User: The target is signal peptidase I from a Chloroflexota bacterium.

Target sequence: MLRRLRALLPFDRFIVEGESMTPSVSPGERVFVNRAAYWFGPPKAGDLVVLRDPRKPERLLIKRIDEAHGNSFEVAGDNVDASTDSRTFGPVPADLILGKVWFRY

Starting minibinder: GVTIEVELDENNIVTIKEDDDEETEEETFDLDDSIEIEHEFKASKGLFFVNVQRGNGMVLVIAAFYDPEEDELKLKAALFNAKQIKPTFKFEVD

This is the structural model for those sequences.
């Protein structure tokens, strides 16, 4: 789960509010998201991304891409026990992926 | 202050030059088989992050600086034509 901070084009900043990506990203940490990351190529396995929850589209999630299948992506949290991800809602289409997490700060 | 310069040559070699008040450093990267380079370094005033992306005949350079004492983030981005000879990106903070 994410809470949006002030947007800077073509970038976004978020505060992480959940445990699904621990220990890679912890609650209270801020992430800087590059929305230009996929202008020149598709998301790849291993990318840490911000996406819309396909079950609740107003909600933003942070997950890691496990597998890419054309224009569909399997996503997972790094904290398996605390993550609702593609194991529950299946692969997500590329248009739900908002950007690539670049760094934490 | 601290200055970052990013140069791209005709062989897709990216040079990142880092000049802070105490020392100057330089690192090079090969962008031939990658669409993206991510590089970070610690400077005396905070953390720098550099991202270089290539595609569609273009090169995008993004630099960010985080000042932990002021809790501030500064950014600069530039878009270059990939055929441009020796494009130079420069980002300076106090």
């Amino acid at each position: 789960m994410l809470r949006r901070l002030r947007a800077l084009l073509p970038f976004d900043r978020f505060i992480v509010e959940g445990e699904s990506m621990t220990p890679s990203v912890s609650p209270g940490e801020r992430v800087f998201v590059n929305r230009a990351a996929y202008w020149f190529g598709p998301p790849k396995a291993g990318d840490l991304v911000v996406l819309r929850d396909p079950r609740k589209p107003e909600r933003l999630l942070i997950k890691r891409i496990d597998e890419a299948h054309g224009n569909s992506f399997e996503v997972a949290g790094d904290n398996v026990d605390a993550s609702t991800d593609s194991r529950t809602f299946g692969p997500v289409p590329a248009d739900l992926i908002l950007g690539k997490v670049w760094f934490r700060y | 202050g601290v200055t970052i310069e990013v140069e791209l040559d005709e062989n897709n070699i990216v040079t990142i030059k880092e000049d802070d008040d105490e020392e100057t450093e330089e690192e090079t990267f090969d962008l031939d088989d990658s669409i993206e380079i991510e590089h970070e370094f610690k400077a005396s005033k905070g953390l720098f992050f550099v991202n270089v992306q290539r595609g569609n005949g273009m090169v995008l350079v993004i630099a960010a600086f985080y000042d932990p004492e002021e809790d501030e983030l500064k950014l600069k981005a530039a878009l270059f034509n990939a055929k441009q000879i020796k494009p130079t990106f420069k980002f300076e903070v106090d």

Expert: All structures and binding outcomes here are predictions, with no experimental measurements behind them.

User: What does Q53I+G55V+A64V do to the binder?

Expert: It is predicted to be very harmful. In the starting binder, Gln53 rests on target Phe40, Gly55 grazes that ring, and Ala64 meets target Trp102 and Phe103. The variant cannot be placed reliably on the target, and no single mutation can be blamed. The starting design remains the parent sequence.

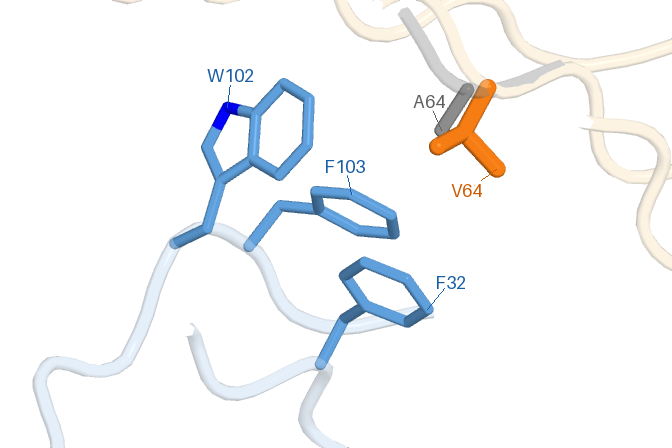
A64V beside target Phe32, Trp102 and Phe103, with the old side chain gray, the new one orange and target residues blue. Dashes in these pictures mark polar contacts in a single prediction; the description keeps to bonds found in a majority of the models.

User: What about Q53L+D71N?

Expert: This is a much poorer predicted binder, with no dependable binding mode. Leucine removes the binder's amide beside target Phe40, while asparagine removes the charge that pairs binder Asp71 with target Arg30. Either loss could matter.

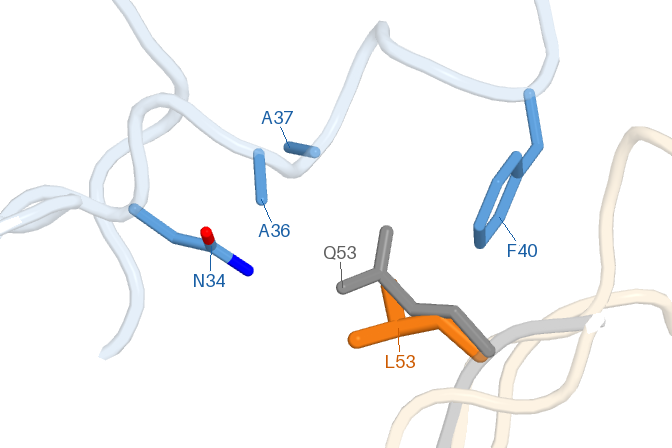
Q53L overlaid on the parent pose, near target Asn34, Ala36, Ala37 and Phe40.

User: How does Q53W+I62N+L73W fare?

Expert: The calculation strongly disfavors it. Binder Ile62 originally lies against target Phe11 and Trp102, and binder Leu73 against target Phe32, Phe103 and Tyr105. Tryptophans at binder positions 53 and 73 may crowd the interface, but the modelled complex is too uncertain to tell.

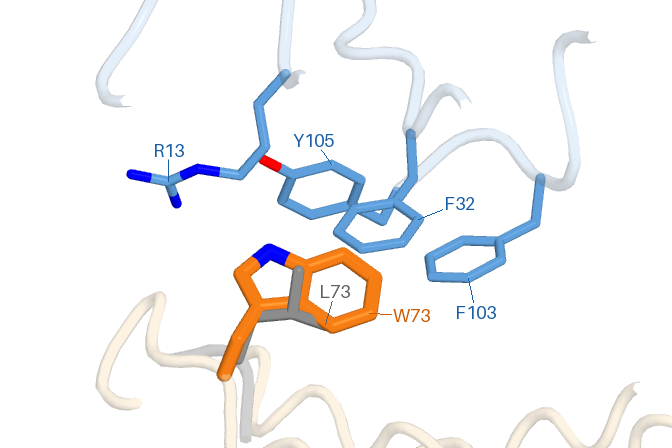
L73W overlaid on the parent pose, among target Arg13, Phe32, Phe103 and Tyr105.

User: And N51Q+A64P?

Expert: The pair is expected to hurt badly. Binder Asn51 and Ala64 sit on neighboring strands, both touching target Trp102, and the variant has no convincing placement. Proline lacks the backbone NH used in strand pairing, so it may distort the sheet, though this step does not isolate it.

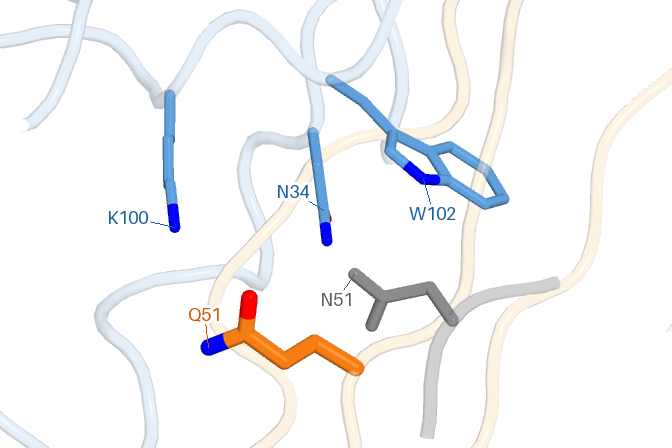
N51Q on the parent pose, with target Asn34, Lys100 and Trp102.

User: What happens with L60F+Y66F?

Expert: This step is predicted to be helpful and becomes the parent sequence. Both mutations lie on the binder's sixth strand. Where Leu60 touched target Trp39, Phe60 meets target Ala36 and Phe40, plausibly because a ring suits this aromatic loop. Binder Phe66 gives up tyrosine's hydrogen bond to target Arg30 but stays against target Tyr105. The credit cannot be divided between them.

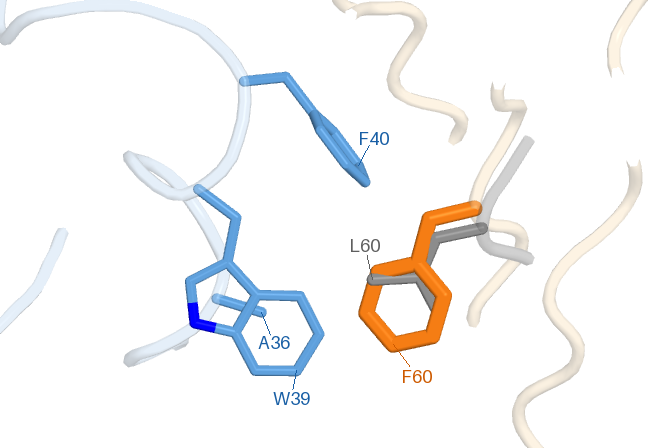
L60F with target Ala36, Trp39 and Phe40.

User: From there, what does F49M+Q53G+N56D do?

Expert: It gives a far poorer predicted binder that cannot be positioned with confidence. In the parent sequence, Phe49 covers target Trp102 and Phe103, and binder Gln53 now hydrogen-bonds to target Asn34 and the backbone of Ala36. The step removes that ring and that amide, and puts a charge on a binder loop skimming target Trp39 and Phe40.

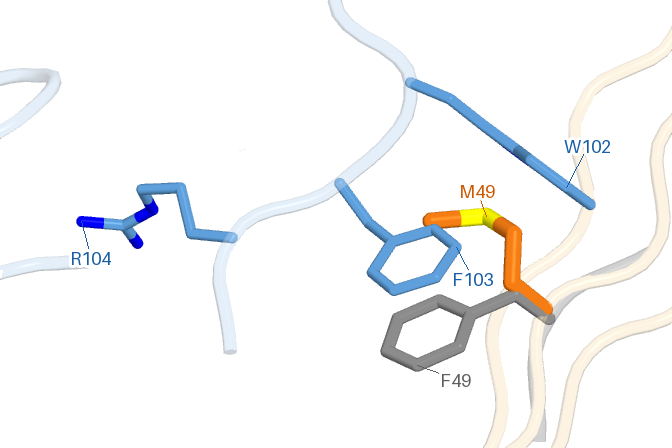
F49M on the parent pose, beside target Trp102, Phe103 and Arg104.

User: How about F49I+Q53F+F66D?

Expert: These mutations are strongly disfavored by the calculation. No reliable complex emerges, so only the old contacts offer clues. The binder loses the rings facing target Trp102, Phe103 and Tyr105, and phenylalanine cannot make the side-chain hydrogen bonds of binder Gln53.

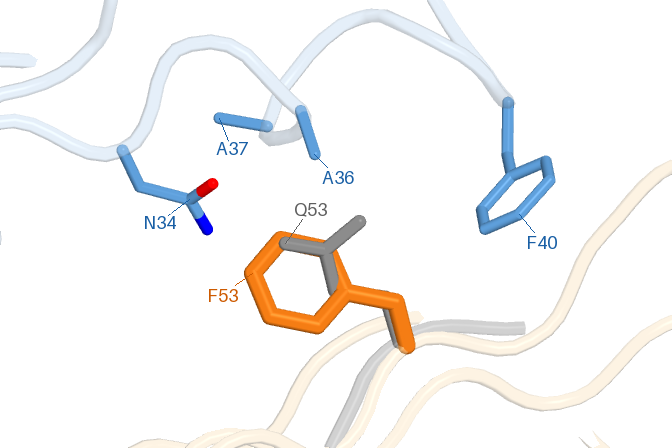
Q53F on the parent pose, near target Asn34, Ala36, Ala37 and Phe40.

User: What is the prediction for E36D+D71E+L73Y?

Expert: It is expected to hurt a great deal. The binder shifts and its salt bridges change partners: position 36 moves from target Lys100 to Lys44, and position 71 from target Arg30 to Arg13. Binder Tyr73 meets target Leu8 instead of the aromatic cluster, and binder Gln53 loses its bond to target Asn34. Keeping the charges is evidently not enough to keep the fit.

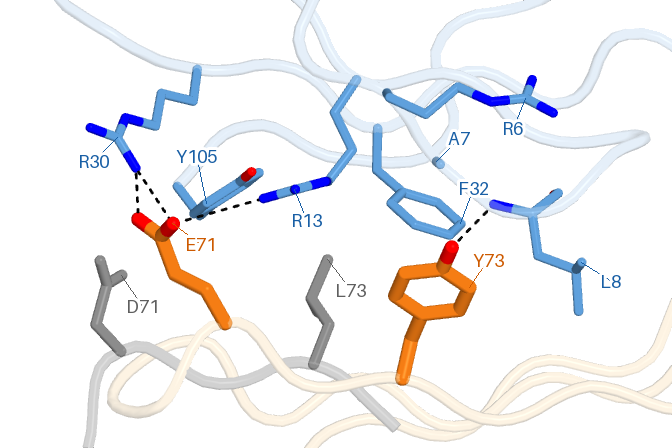
L73Y+D71E with target Arg6, Ala7, Leu8, Arg13, Arg30, Phe32 and Tyr105.

User: What does I62S do alone?

Expert: It makes a better predicted binder and is carried forward. On the sixth strand, serine touches target Phe11 and Trp102 just as isoleucine did, while binder Gln53 gains a hydrogen bond to the backbone of target Ala37. The smaller side chain may let the sheet settle more comfortably against the target.

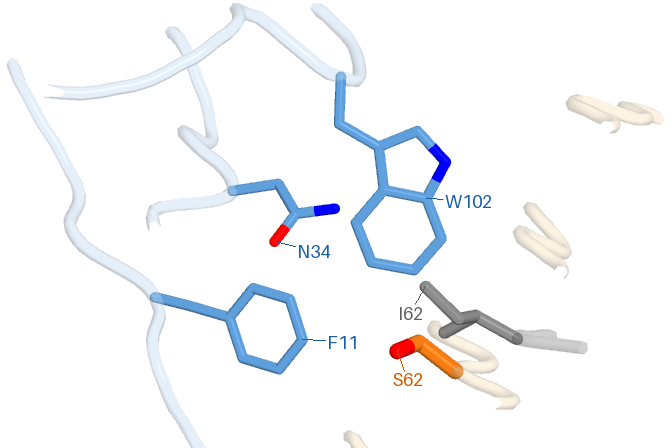
I62S with target Phe11, Asn34 and Trp102.

User: And E38Q+G55Q+Q84N?

Expert: That combination is predicted to be very harmful. Binder Gln38 stays against target Trp102 but lacks glutamate's salt bridge to target Lys100. Binder Gln55 leans on target Phe40, which loses contact with binder Gln53, Asn56 and Met58. Either effect could be costly. Binder loop position 84 has no lasting target contact before or after.

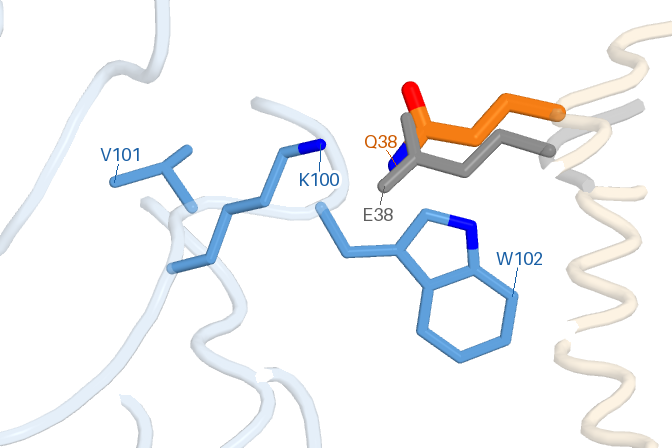
E38Q with target Lys100, Val101 and Trp102.

User: What comes of E36I+A64V+P87F?

Expert: The calculation favors it, so all three mutations join the parent sequence. Binder Ile36 trades a salt bridge with target Lys100 for nonpolar contact with target Ala37. Binder Val64 keeps target Trp102 and Phe103 and also reaches Phe32, perhaps filling space that alanine left empty. Binder Phe87 has no persistent target contact. The gain belongs to the set, and comes despite losses that include the bond from binder Gln53 to target Ala37. A64V also appeared in the first step, so a losing combination need not rule out each of its members.

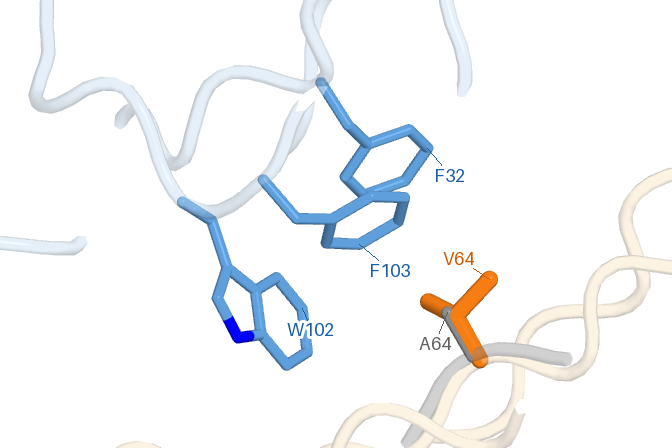
A64V among target Phe32, Trp102 and Phe103.

User: How does I36K+F60V+D71Q compare with that?

Expert: It is a much poorer predicted binder. Binder Phe60 by now spans target Pro10, Phe11, Ala36 and Trp39, whereas valine reaches only target Phe40. Binder Gln71 merely brushes target Arg30, with the salt bridge gone. Binder Lys36 hardly meets target Ala37 and brings a like charge near target Lys100. Both packing and electrostatics probably suffer.

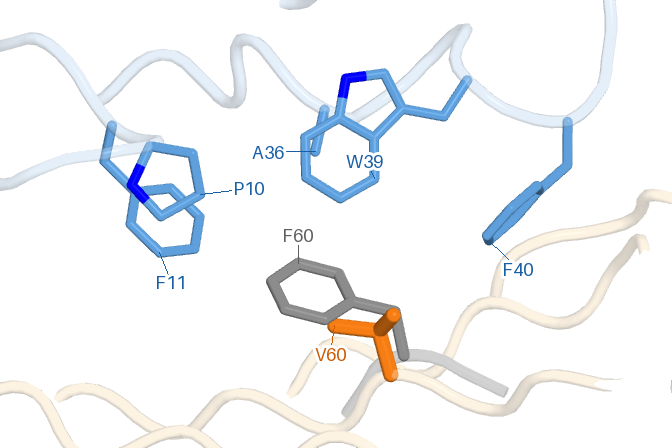
F60V with target Pro10, Phe11, Ala36, Trp39 and Phe40.

User: What about E38D+N51K+R54N?

Expert: This step is expected to hurt severely, and it yields no trustworthy pose. Shortening binder Glu38 may pull its charge away from target Lys100, while binder Lys51 adds a positive charge beside target Trp102, close to that same lysine. Binder Arg54 had only a glancing contact with target Phe40.

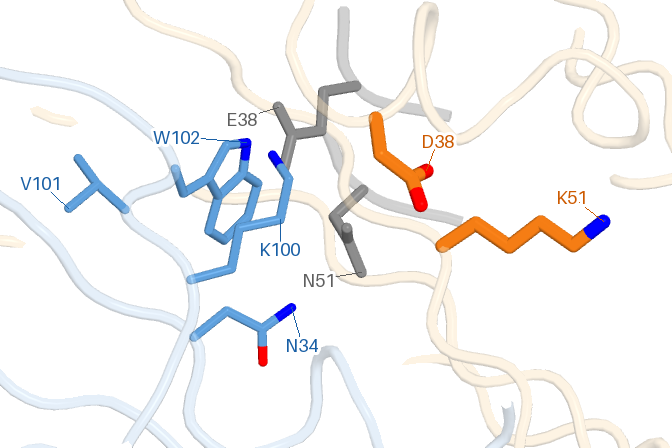
E38D+N51K on the parent pose, with target Asn34, Lys100, Val101 and Trp102.

User: What does G55Y do by itself?

Expert: It is predicted to be very harmful. Glycine, on the binder's fifth strand, scarcely reaches target Phe40, while tyrosine lies against both Trp39 and Phe40. However, binder Gln53 and Met58 lose target Phe40, and binder Phe60 loses target Ala36. The new ring seems to make its contacts by displacing more useful ones.

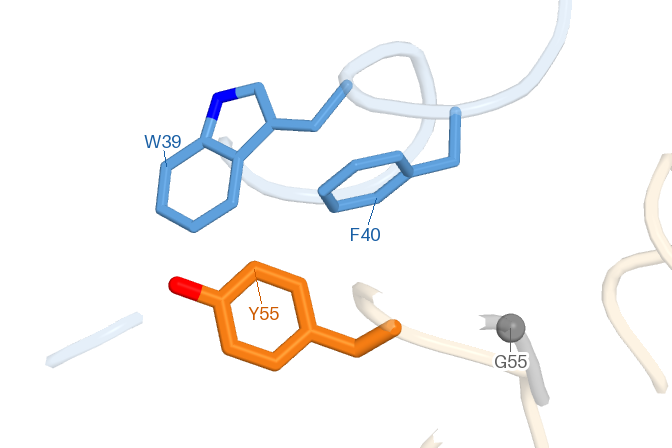
G55Y near target Trp39 and Phe40, with the old binder overlaid on the new pose.

User: And Q53G+F60M?

Expert: The calculation heavily disfavors this pair. Binder Gly53 has no side chain to hydrogen-bond with target Asn34 or Ala36, and binder Met60 retains only target Ala36 from the ring's partners. Binder Ile35 and Ile36 pick up target Phe40 as binder Met58 lets go, apparently without making up the loss.

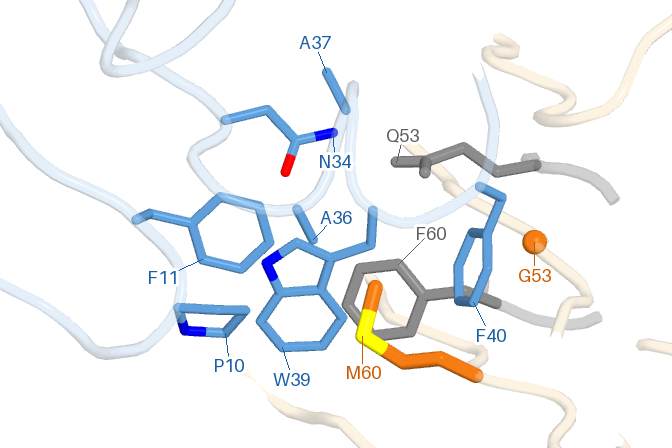
F60M+Q53G with target Pro10, Phe11, Asn34, Ala36, Ala37, Trp39 and Phe40.

User: How does Q53A+M58F+V64T turn out?

Expert: It is a far poorer predicted binder, with its placement unresolved. Alanine removes the hydrogen-bonding amide of binder Gln53, phenylalanine replaces a flexible methionine against target Phe40, and threonine brings a hydroxyl to target Phe32, Trp102 and Phe103. Any of these might contribute.

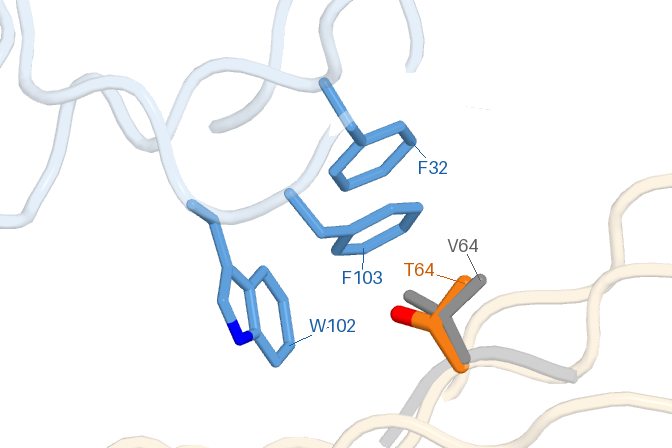
V64T on the parent pose, among target Phe32, Trp102 and Phe103.

User: What about Q53M+F60H+F66I?

Expert: These are expected to hurt greatly. Binder Met53 touches target Ala36 without glutamine's hydrogen bonds, and binder His60 keeps only target Phe11. Binder Ile66 adds target Phe103 alongside Tyr105, but binder Ser62 loses target Trp102. A looser hold around the target's Ala36 loop is a plausible cause.

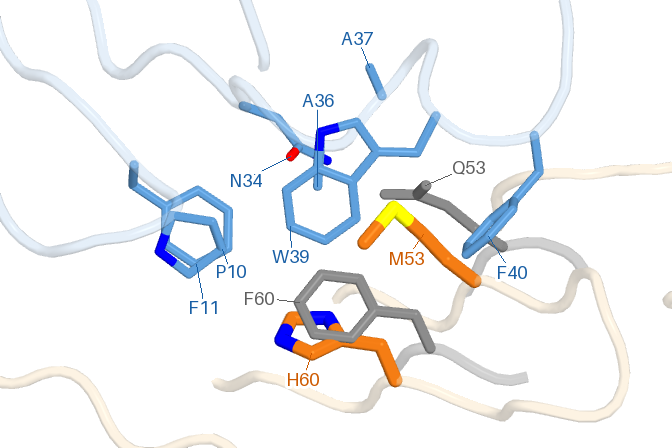
F60H+Q53M with target Pro10, Phe11, Asn34, Ala36, Ala37, Trp39 and Phe40.

User: Which design is best overall?

Expert: The one carrying E36I+L60F+I62S+A64V+Y66F+P87F, a far better predicted binder than the start, with a confidently modelled interface.

Its sequence: GVTIEVELDENNIVTIKEDDDEETEEETFDLDDSIIIEHEFKASKGLFFVNVQRGNGMVFVSAVFFDPEEDELKLKAALFNAKQIKFTFKFEVD

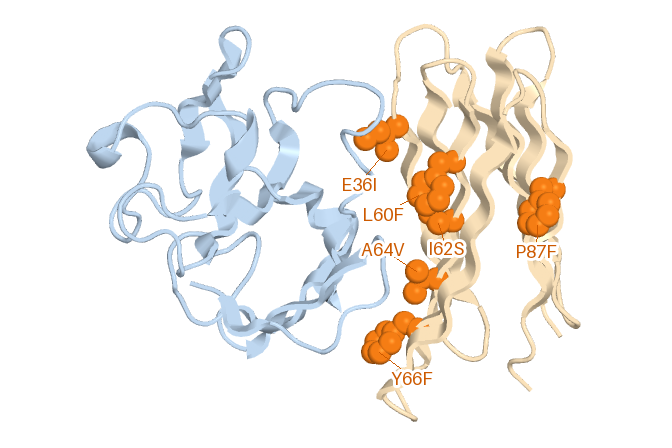
The whole final complex, with the target pale blue, the binder pale orange and side chains that differ from the start as orange spheres.

User: What does this target want from a binder?

Expert: The predictions favor a largely nonpolar sheet over target Phe32, Trp102, Phe103 and Tyr105, with phenylalanines at binder positions 49 and 66, valine at 64 and leucine at 73. They also favor phenylalanine at binder position 60, spanning target Pro10, Phe11, Ala36 and Trp39. At binder position 62, small serine is preferred to isoleucine, the only gain traced to a single mutation.

The favored polar anchors are binder Gln53, bonding to target Asn34 and the Ala36 backbone, and binder Glu38 and Asp71, pairing with target Lys100 and Arg30 respectively. Every step replacing one of these is disfavored, though always alongside other mutations. The acid at binder position 36 appears dispensable.

The clearest thing to avoid is bulk at binder Gly55, which seems to disturb the contacts around target Phe40. With less certainty, the predictions also argue against large rings at binder position 73, proline or threonine at 64, and smaller or more polar replacements for binder Phe60.